Student: The target is peroxiredoxin from Bernardetia litoralis.

Target sequence: MLFKETEQEKGFESYAKNLKERVENKNQEPKKLAADFSIKDMSGYEIKLSDWKGRVVVLNFWANYCLPCAKEIPFLNKIWRETQTDDIIFLAVTKDSPLVVQRFAQRQKEMFSFSVLPHAKELADVYDVNLVPTQIVINKKGEIVHRETGFGGNIDKLKQVVLEELKK

Starting nanobody sequence: QVQLVESGGGLVQVGGSLRLSCVVSGSIFSISSVGWYRQAPGKRREMVADIDSRGSTFYAGSVKGRFTISRDNAKKTSYLQMNNVKPEDTGVYYCRLIFLAAYWGQGTQVTVSS

Co-folded model of the target and the binder:
Amino acid sequence: MLFKETEQEKGFESYAKNLKERVENKNQEPKKLAADFSIKDMSGYEIKLSDWKGRVVVLNFWANYCLPCAKEIPFLNKIWRETQTDDIIFLAVTKDSPLVVQRFAQRQKEMFSFSVLPHAKELADVYDVNLVPTQIVINKKGEIVHRETGFGGNIDKLKQVVLEELKK
Amino acid sequence: QVQLVESGGGLVQVGGSLRLSCVVSGSIFSISSVGWYRQAPGKRREMVADIDSRGSTFYAGSVKGRFTISRDNAKKTSYLQMNNVKPEDTGVYYCRLIFLAAYWGQGTQVTVSS
């Protein structure tokens, strides 16, 4: 797996900036059902989104080269700790291989305190995720209710959405 | 293949102590956080404590000051030392490697009796 994602990211970064400007004048995306997926975790066990019906699912798309993704880790871990129940699942999703994830983890002062899903290009494509960091929240009905790209120094919007959906 | 085996549960009197162990097989242990959770009858599973790969710990308010989590990376083992136990500590205790999305150990029963 080559690190050519930077060239793709540069092209999509320009497109994403234009799209983000348009979205600032409009509201959230319409609700839609999250596509089901099947993927292996860091230990090779298969995981399916459909196994988590009735739970809030937080997908955090990241990459080993992404400095803003690394800066977000403490904030995401805090939300994860504050919401630990059977009703919520956090997944750190990356195109990186398990070996790359392991080396990244060894360099971090703080690593994700929740599950990591490697080799996730197909999942990123299904959810149309071209830039990192990106968080997607899937509610208990399996609907996408939130998508946020970039890191602006806090994740208060993500926390608010998660807490609202957990109450339902 | 990763395996997690909890042990050390059993009957303990109020105010007593008990030490739980979680032995893990697999290469990922050294870089993963270990979480301890419990589930009382009729209640949802709740986090009790976690410890990251560097030894930094977190405790739920209900157990802070009474429970101590630790890890031994050479033995691929996490321990939960439970002191001054209360009836509300009764439940099945689970450990997990947090990197593993839905994988849990089989659990070990802790019963606090007066």

Tutor: Every structure and outcome here comes from a computed prediction of the interface, and none is measured.

Student: Numbering each chain sequentially, does F99K in the binder favour binding or disfavour it?

Tutor: It disfavours predicted binding. Phe99, in the binder's CDR3 loop, rests against target Met111 and Val116, and its backbone hydrogen-bonds to that of Val116. With lysine, the binder has no reliable modelled position. A charged side chain probably suits these nonpolar neighbours poorly. The starting design remains the parent, the best so far, on which the next replacement is made.

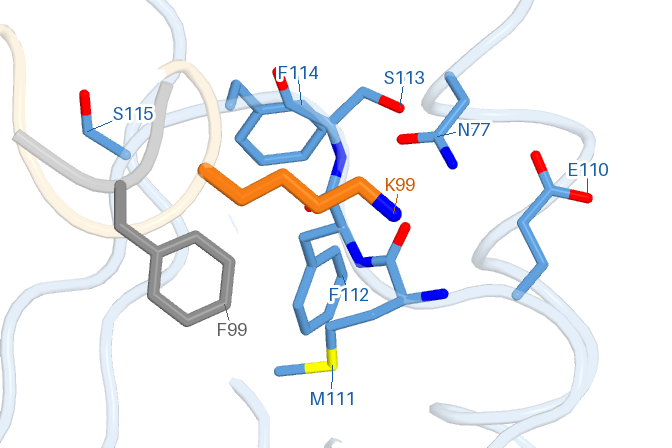
F99K laid onto the parent's pose near target Met111, Phe114 and Ser115, with the old side chain gray, the new one orange and target residues blue. Each close-up shows one of several predicted models, with close polar atoms joined by dashes; only those that persist from model to model count as bonds in the text.

Student: Does A101I make a better or a worse binder?

Tutor: A worse one, by prediction. Ala101 in CDR3 touches target Ile47, while its backbone hydrogen-bonds to target Ser115. Isoleucine is also nonpolar, but its branched bulk may be hard to fit there. The new complex is too uncertain to confirm that, and alanine stays.

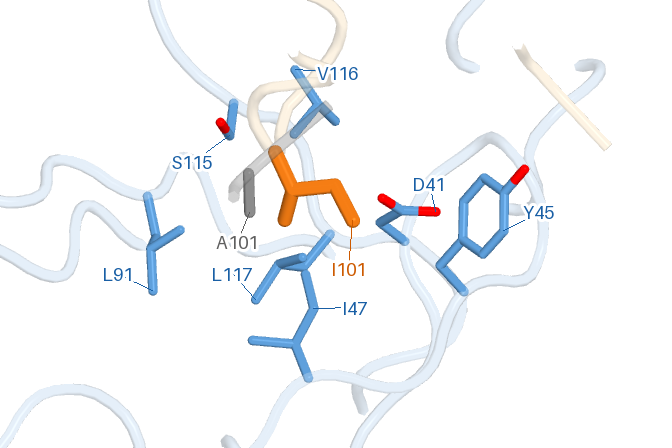
A101I laid onto the parent's pose near target Tyr45, Ile47 and Ser115.

Student: Is I31E an improvement or a regression over the parent?

Tutor: A large predicted improvement, and it becomes the parent. Ile31 in CDR1 lies against target Gln102 and Ala105, whereas Glu31 makes no lasting contact, so its own contacts do not explain the gain.

However, CDR3 sits differently in this design. Binder Leu100, previously against target Ser43, now occupies a largely nonpolar patch that includes Ile31's former partners, and takes over the backbone bond to target Val116. Glutamate may prefer water and leave that patch free for leucine, though this is an inference.

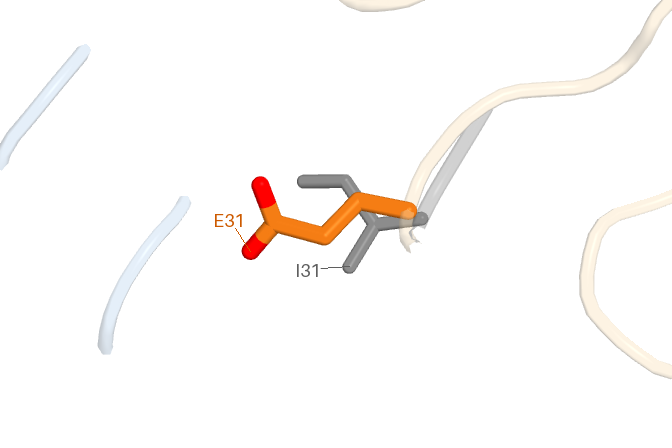
I31E with the old binder laid onto the new pose and no target residue near enough to be drawn.

Student: Might adding D52R be expected to make it bind more poorly?

Tutor: Yes, poorer binding is expected. Asp52 in CDR2 forms a salt bridge with target Arg81. Arginine reaches target Glu110 for a different salt bridge, but puts positive charge beside Arg81. Binder Met47 also gains contacts with target Trp80 and Gln84. Trading attraction for repulsion at Arg81 seems to outweigh these gains, so Asp52 is kept.

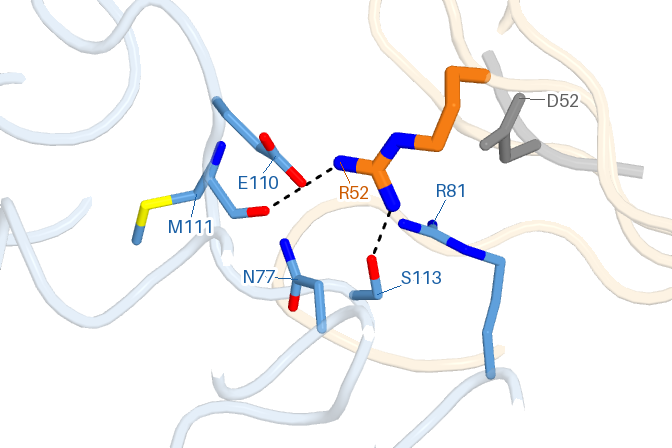
D52R beside target Arg81, Glu110 and Ser113.

Student: Does A101R favour binding or disfavour it?

Tutor: It strongly disfavours predicted binding and is dropped. In the current parent, binder Ala101 sits against target Met42 and Ser43. With arginine, no dependable arrangement emerges. Its long, positively charged side chain may be difficult to accommodate where a methyl group suffices.

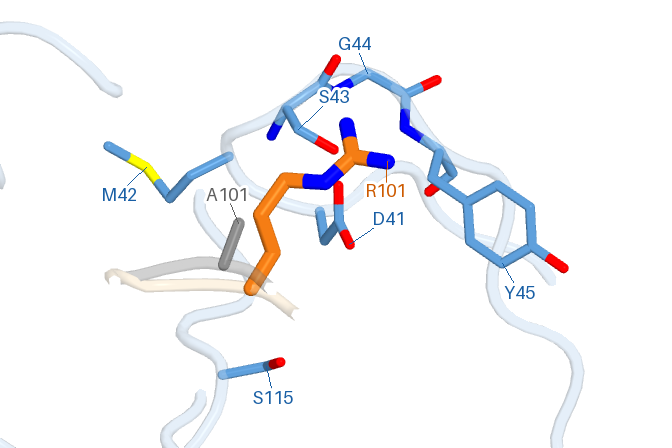
A101R laid onto the parent's pose near target Asp41, Met42 and Ser43.

Student: Does the opposite charge, A101E, give a better or a worse binder?

Tutor: A worse binder, as modelled. Glutamate hydrogen-bonds to both the backbone and side chain of target Ser43, but comes close to the similarly negative target Asp41. Elsewhere, binder Arg45 gains a salt bridge with target Asp86 and binder Met47 meets target Trp80, while binder Tyr103 loses its contact with Ser43. Repulsion and that lost packing plausibly cost more than the new contacts return. The parent stands.

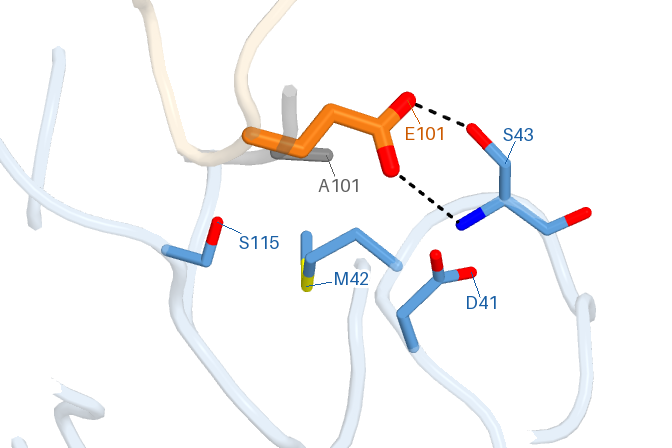
A101E beside target Asp41, Met42 and Ser43.

Student: In terms of binding, is D50Q an improvement or a regression?

Tutor: A large predicted regression. Asp50 in CDR2 makes a salt bridge with target Arg81, and neutral glutamine instead leans on target Trp80. An amide remains polar but cannot supply a carboxylate's charge, which is probably what matters here. Asp50 stays.

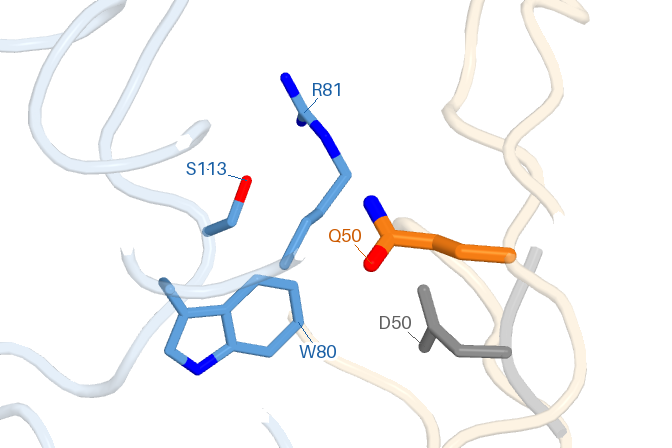
D50Q beside target Trp80, Arg81 and Ser113.

Student: Might the L100K design bind the target more poorly?

Tutor: Yes, much poorer binding is expected. Binder Leu100 nestles among target Met42, Val101, Gln102, Ala105 and Met111, with its backbone bonded to target Val116. The lysine design cannot be placed with confidence and is set aside. Burying a charge in this mostly nonpolar patch would likely strip away its water with little compensation.

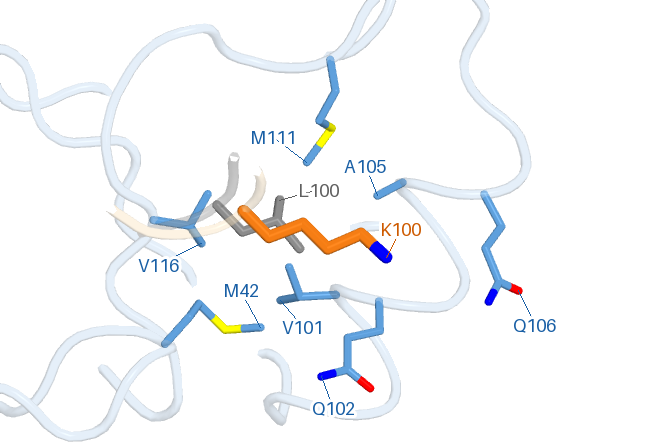
L100K laid onto the parent's pose among target Met42, Val101, Ala105 and Met111.

Student: Is binding favoured or disfavoured by R96S?

Tutor: Strongly disfavoured in the prediction. Arg96, at the base of CDR3, only grazes target Trp80, yet serine leaves the complex without a convincing arrangement. So slight a contact does not explain the loss. Arginine might support the loop's shape, and it is retained.

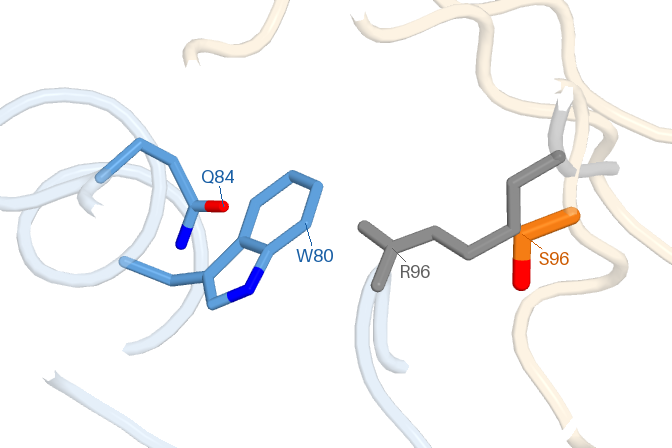
R96S near target Trp80 and Gln84.

Student: Does L100T turn the parent into a better or a worse binder?

Tutor: A far worse one, by prediction. Threonine keeps the backbone bond to target Val116 and touches that residue along with target Met42 and Val101. It lacks leucine's contacts with target Gln102, Ala105 and Met111. The shorter, more polar side chain seems to underfill the patch, even with the backbone paired, so leucine stays.

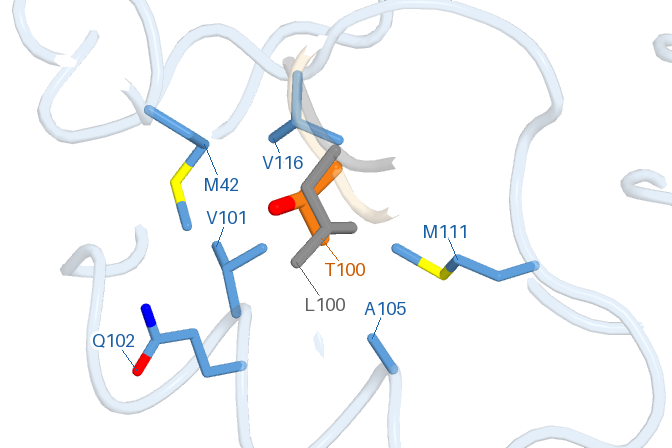
L100T among target Met42, Val101, Met111 and Val116.

Student: Is D52Q an improvement or a regression over the parent?

Tutor: A predicted regression, so it is not kept. Glutamine only brushes target Arg81 and Ser113. The salt bridge from binder position 52 to Arg81 disappears, and so does the one from binder Asp50. This suggests that the aspartates cooperate in holding the target's arginine in place.

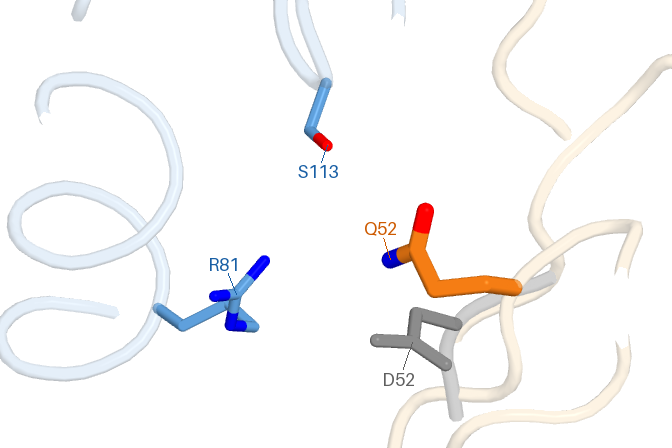
D52Q beside target Arg81 and Ser113.

Student: Would you expect poorer binding from D50Y?

Tutor: Yes, poorer binding is predicted. Tyrosine lies against target Trp80 and Arg81 and hydrogen-bonds to target Ser113, but gives up the salt bridge. Those contacts may explain why the loss is milder than with glutamine at this position. Aspartate is still preferred and remains.

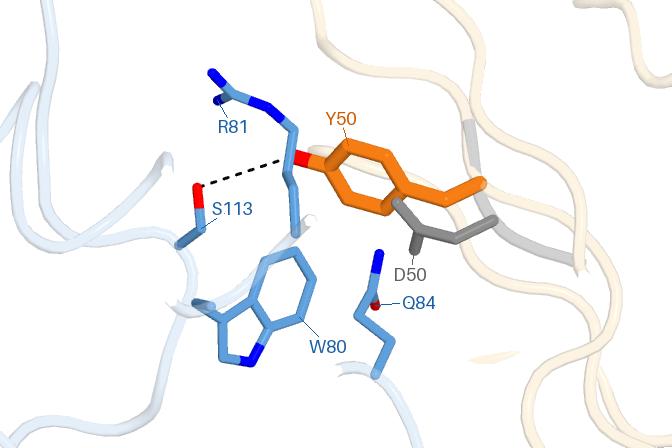
D50Y beside target Trp80, Arg81, Gln84 and Ser113.

Student: Does A101Q favour binding or disfavour it?

Tutor: Neither, it seems: predicted binding is about the same, and the parent is unchanged. Glutamine preserves the contacts with target Met42 and Ser43 and adds hydrogen bonds to Ser43, while binder Tyr103 loses touch with that serine. Gain and loss may cancel. Since glutamine fits, size alone cannot explain the other results here, and charge or branching looks more relevant.

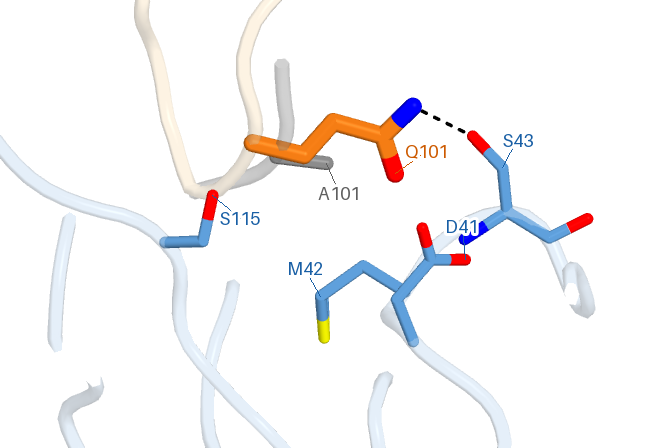
A101Q beside target Asp41, Met42 and Ser43.

Student: Does F99E make a better or a worse binder?

Tutor: A much worse one, as computed. In this parent, binder Phe99 contacts target Ala105, and the glutamate design has no trustworthy placement. That modest contact hardly accounts for the size of the loss. As lysine also does poorly in the earlier parent, the ring may help shape CDR3, or charge may be unwelcome here. Phe99 stays.

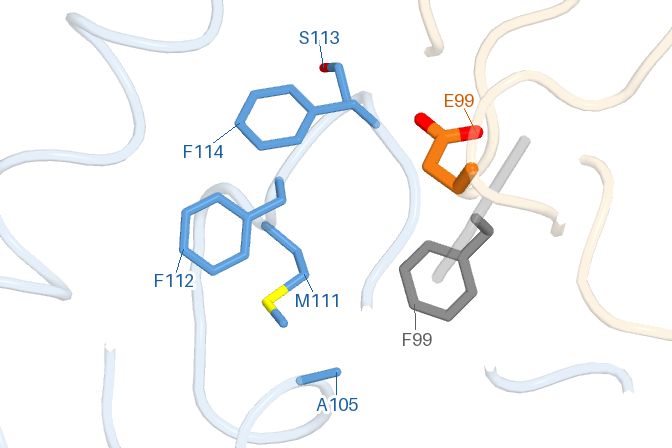
F99E laid onto the parent's pose near target Ala105, Met111 and Phe114.

Student: For binding, is L100F an improvement or a regression?

Tutor: A predicted regression. Phenylalanine touches the same target residues as leucine and keeps the backbone bond to target Val116, so the contacts alone give no reason. Its nonpolar character may make it less damaging than lysine or threonine, while its rigid ring may fit less comfortably than leucine, which is retained.

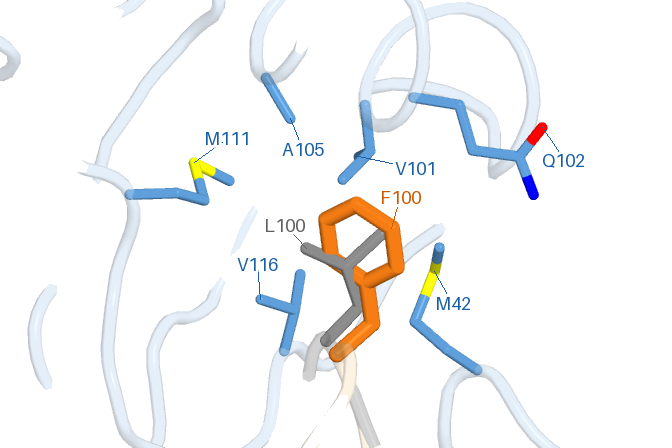
L100F among target Met42, Val101, Gln102, Ala105 and Met111.

Student: Might the S33Y design be expected to bind more poorly?

Tutor: No, it is predicted to bind better. Ser33 in CDR1 has no stable contact with the target. Tyrosine reaches across to lie against target Trp80 and hydrogen-bond to target Gln84, and binder Ser56 gains a hydrogen bond to target Arg81. A ring tipped with a hydroxyl seems well matched to a tryptophan beside an amide. S33Y joins I31E in the new parent.

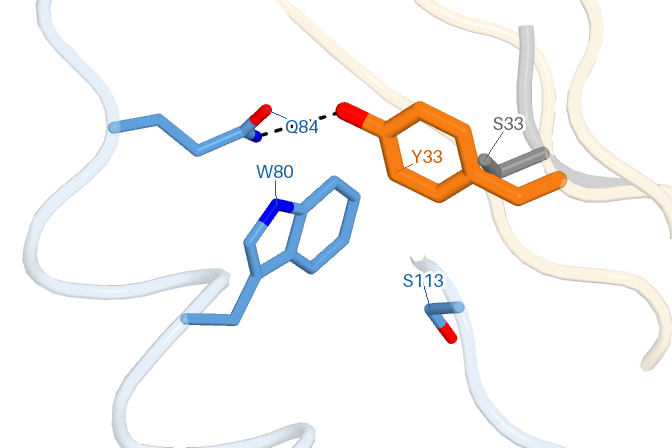
S33Y beside target Trp80, Gln84 and Ser113.

Student: On that parent, does L100R favour binding or disfavour it?

Tutor: It strongly disfavours predicted binding and is not kept. Here binder Leu100 contacts target Met42, Val101, Gln102 and Met111 and still pairs with the backbone of target Val116. Arginine leaves the binder's position uncertain. As with lysine, a long, charged side chain probably mismatches this greasy surface.

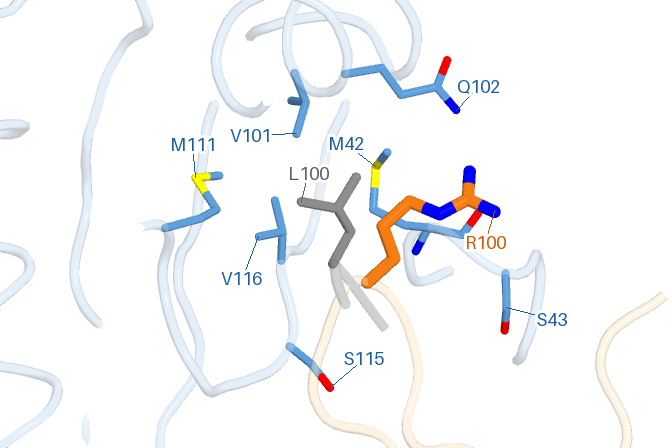
L100R laid onto the parent's pose among target Met42, Val101, Gln102 and Met111.

Student: Which design is best overall?

Tutor: I31E+S33Y. Its predicted binding is far better than that of the starting nanobody, although confidence in the modelled interface is only moderate.

Final sequence: QVQLVESGGGLVQVGGSLRLSCVVSGSIFSESYVGWYRQAPGKRREMVADIDSRGSTFYAGSVKGRFTISRDNAKKTSYLQMNNVKPEDTGVYYCRLIFLAAYWGQGTQVTVSS

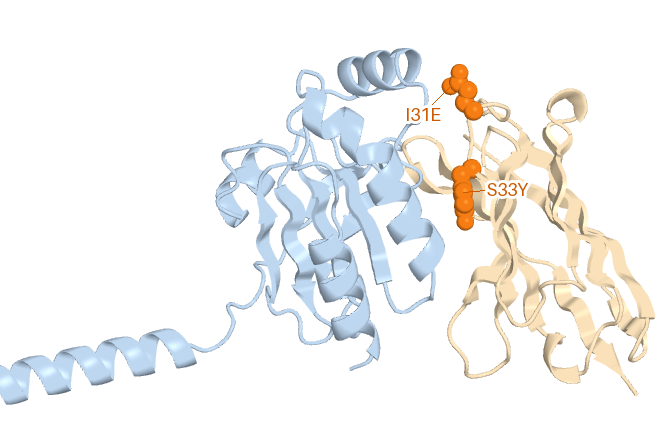
The whole I31E+S33Y complex, with the target pale blue, the binder pale orange and the replaced side chains as orange spheres.

Student: What does this target want from a binder?

Tutor: The predictions favour a medium-sized nonpolar side chain at binder position 100, filling the patch around target Met42, Val101 and Met111 while its backbone pairs with target Val116. Leucine beats every alternative tried. They also favour negative charge at binder positions 50 and 52, facing target Arg81, and tyrosine at 33, against target Trp80 and Gln84. At binder position 31, glutamate is much preferred to isoleucine despite making no lasting contact.

In CDR3, they favour keeping Arg96 and Phe99, with alanine or neutral glutamine at 101. Binder Ile98 against target Trp80, Ser113 and Phe114 also belongs to the modelled interface, as do framework Tyr37 and Arg44 against target Gln84 and Asp87, but no replacement tests their importance.

The predictions argue against charge at binder positions 99 to 101, isoleucine at 101, threonine or phenylalanine at 100, and giving up the salt bridges to target Arg81 in exchange for other contacts.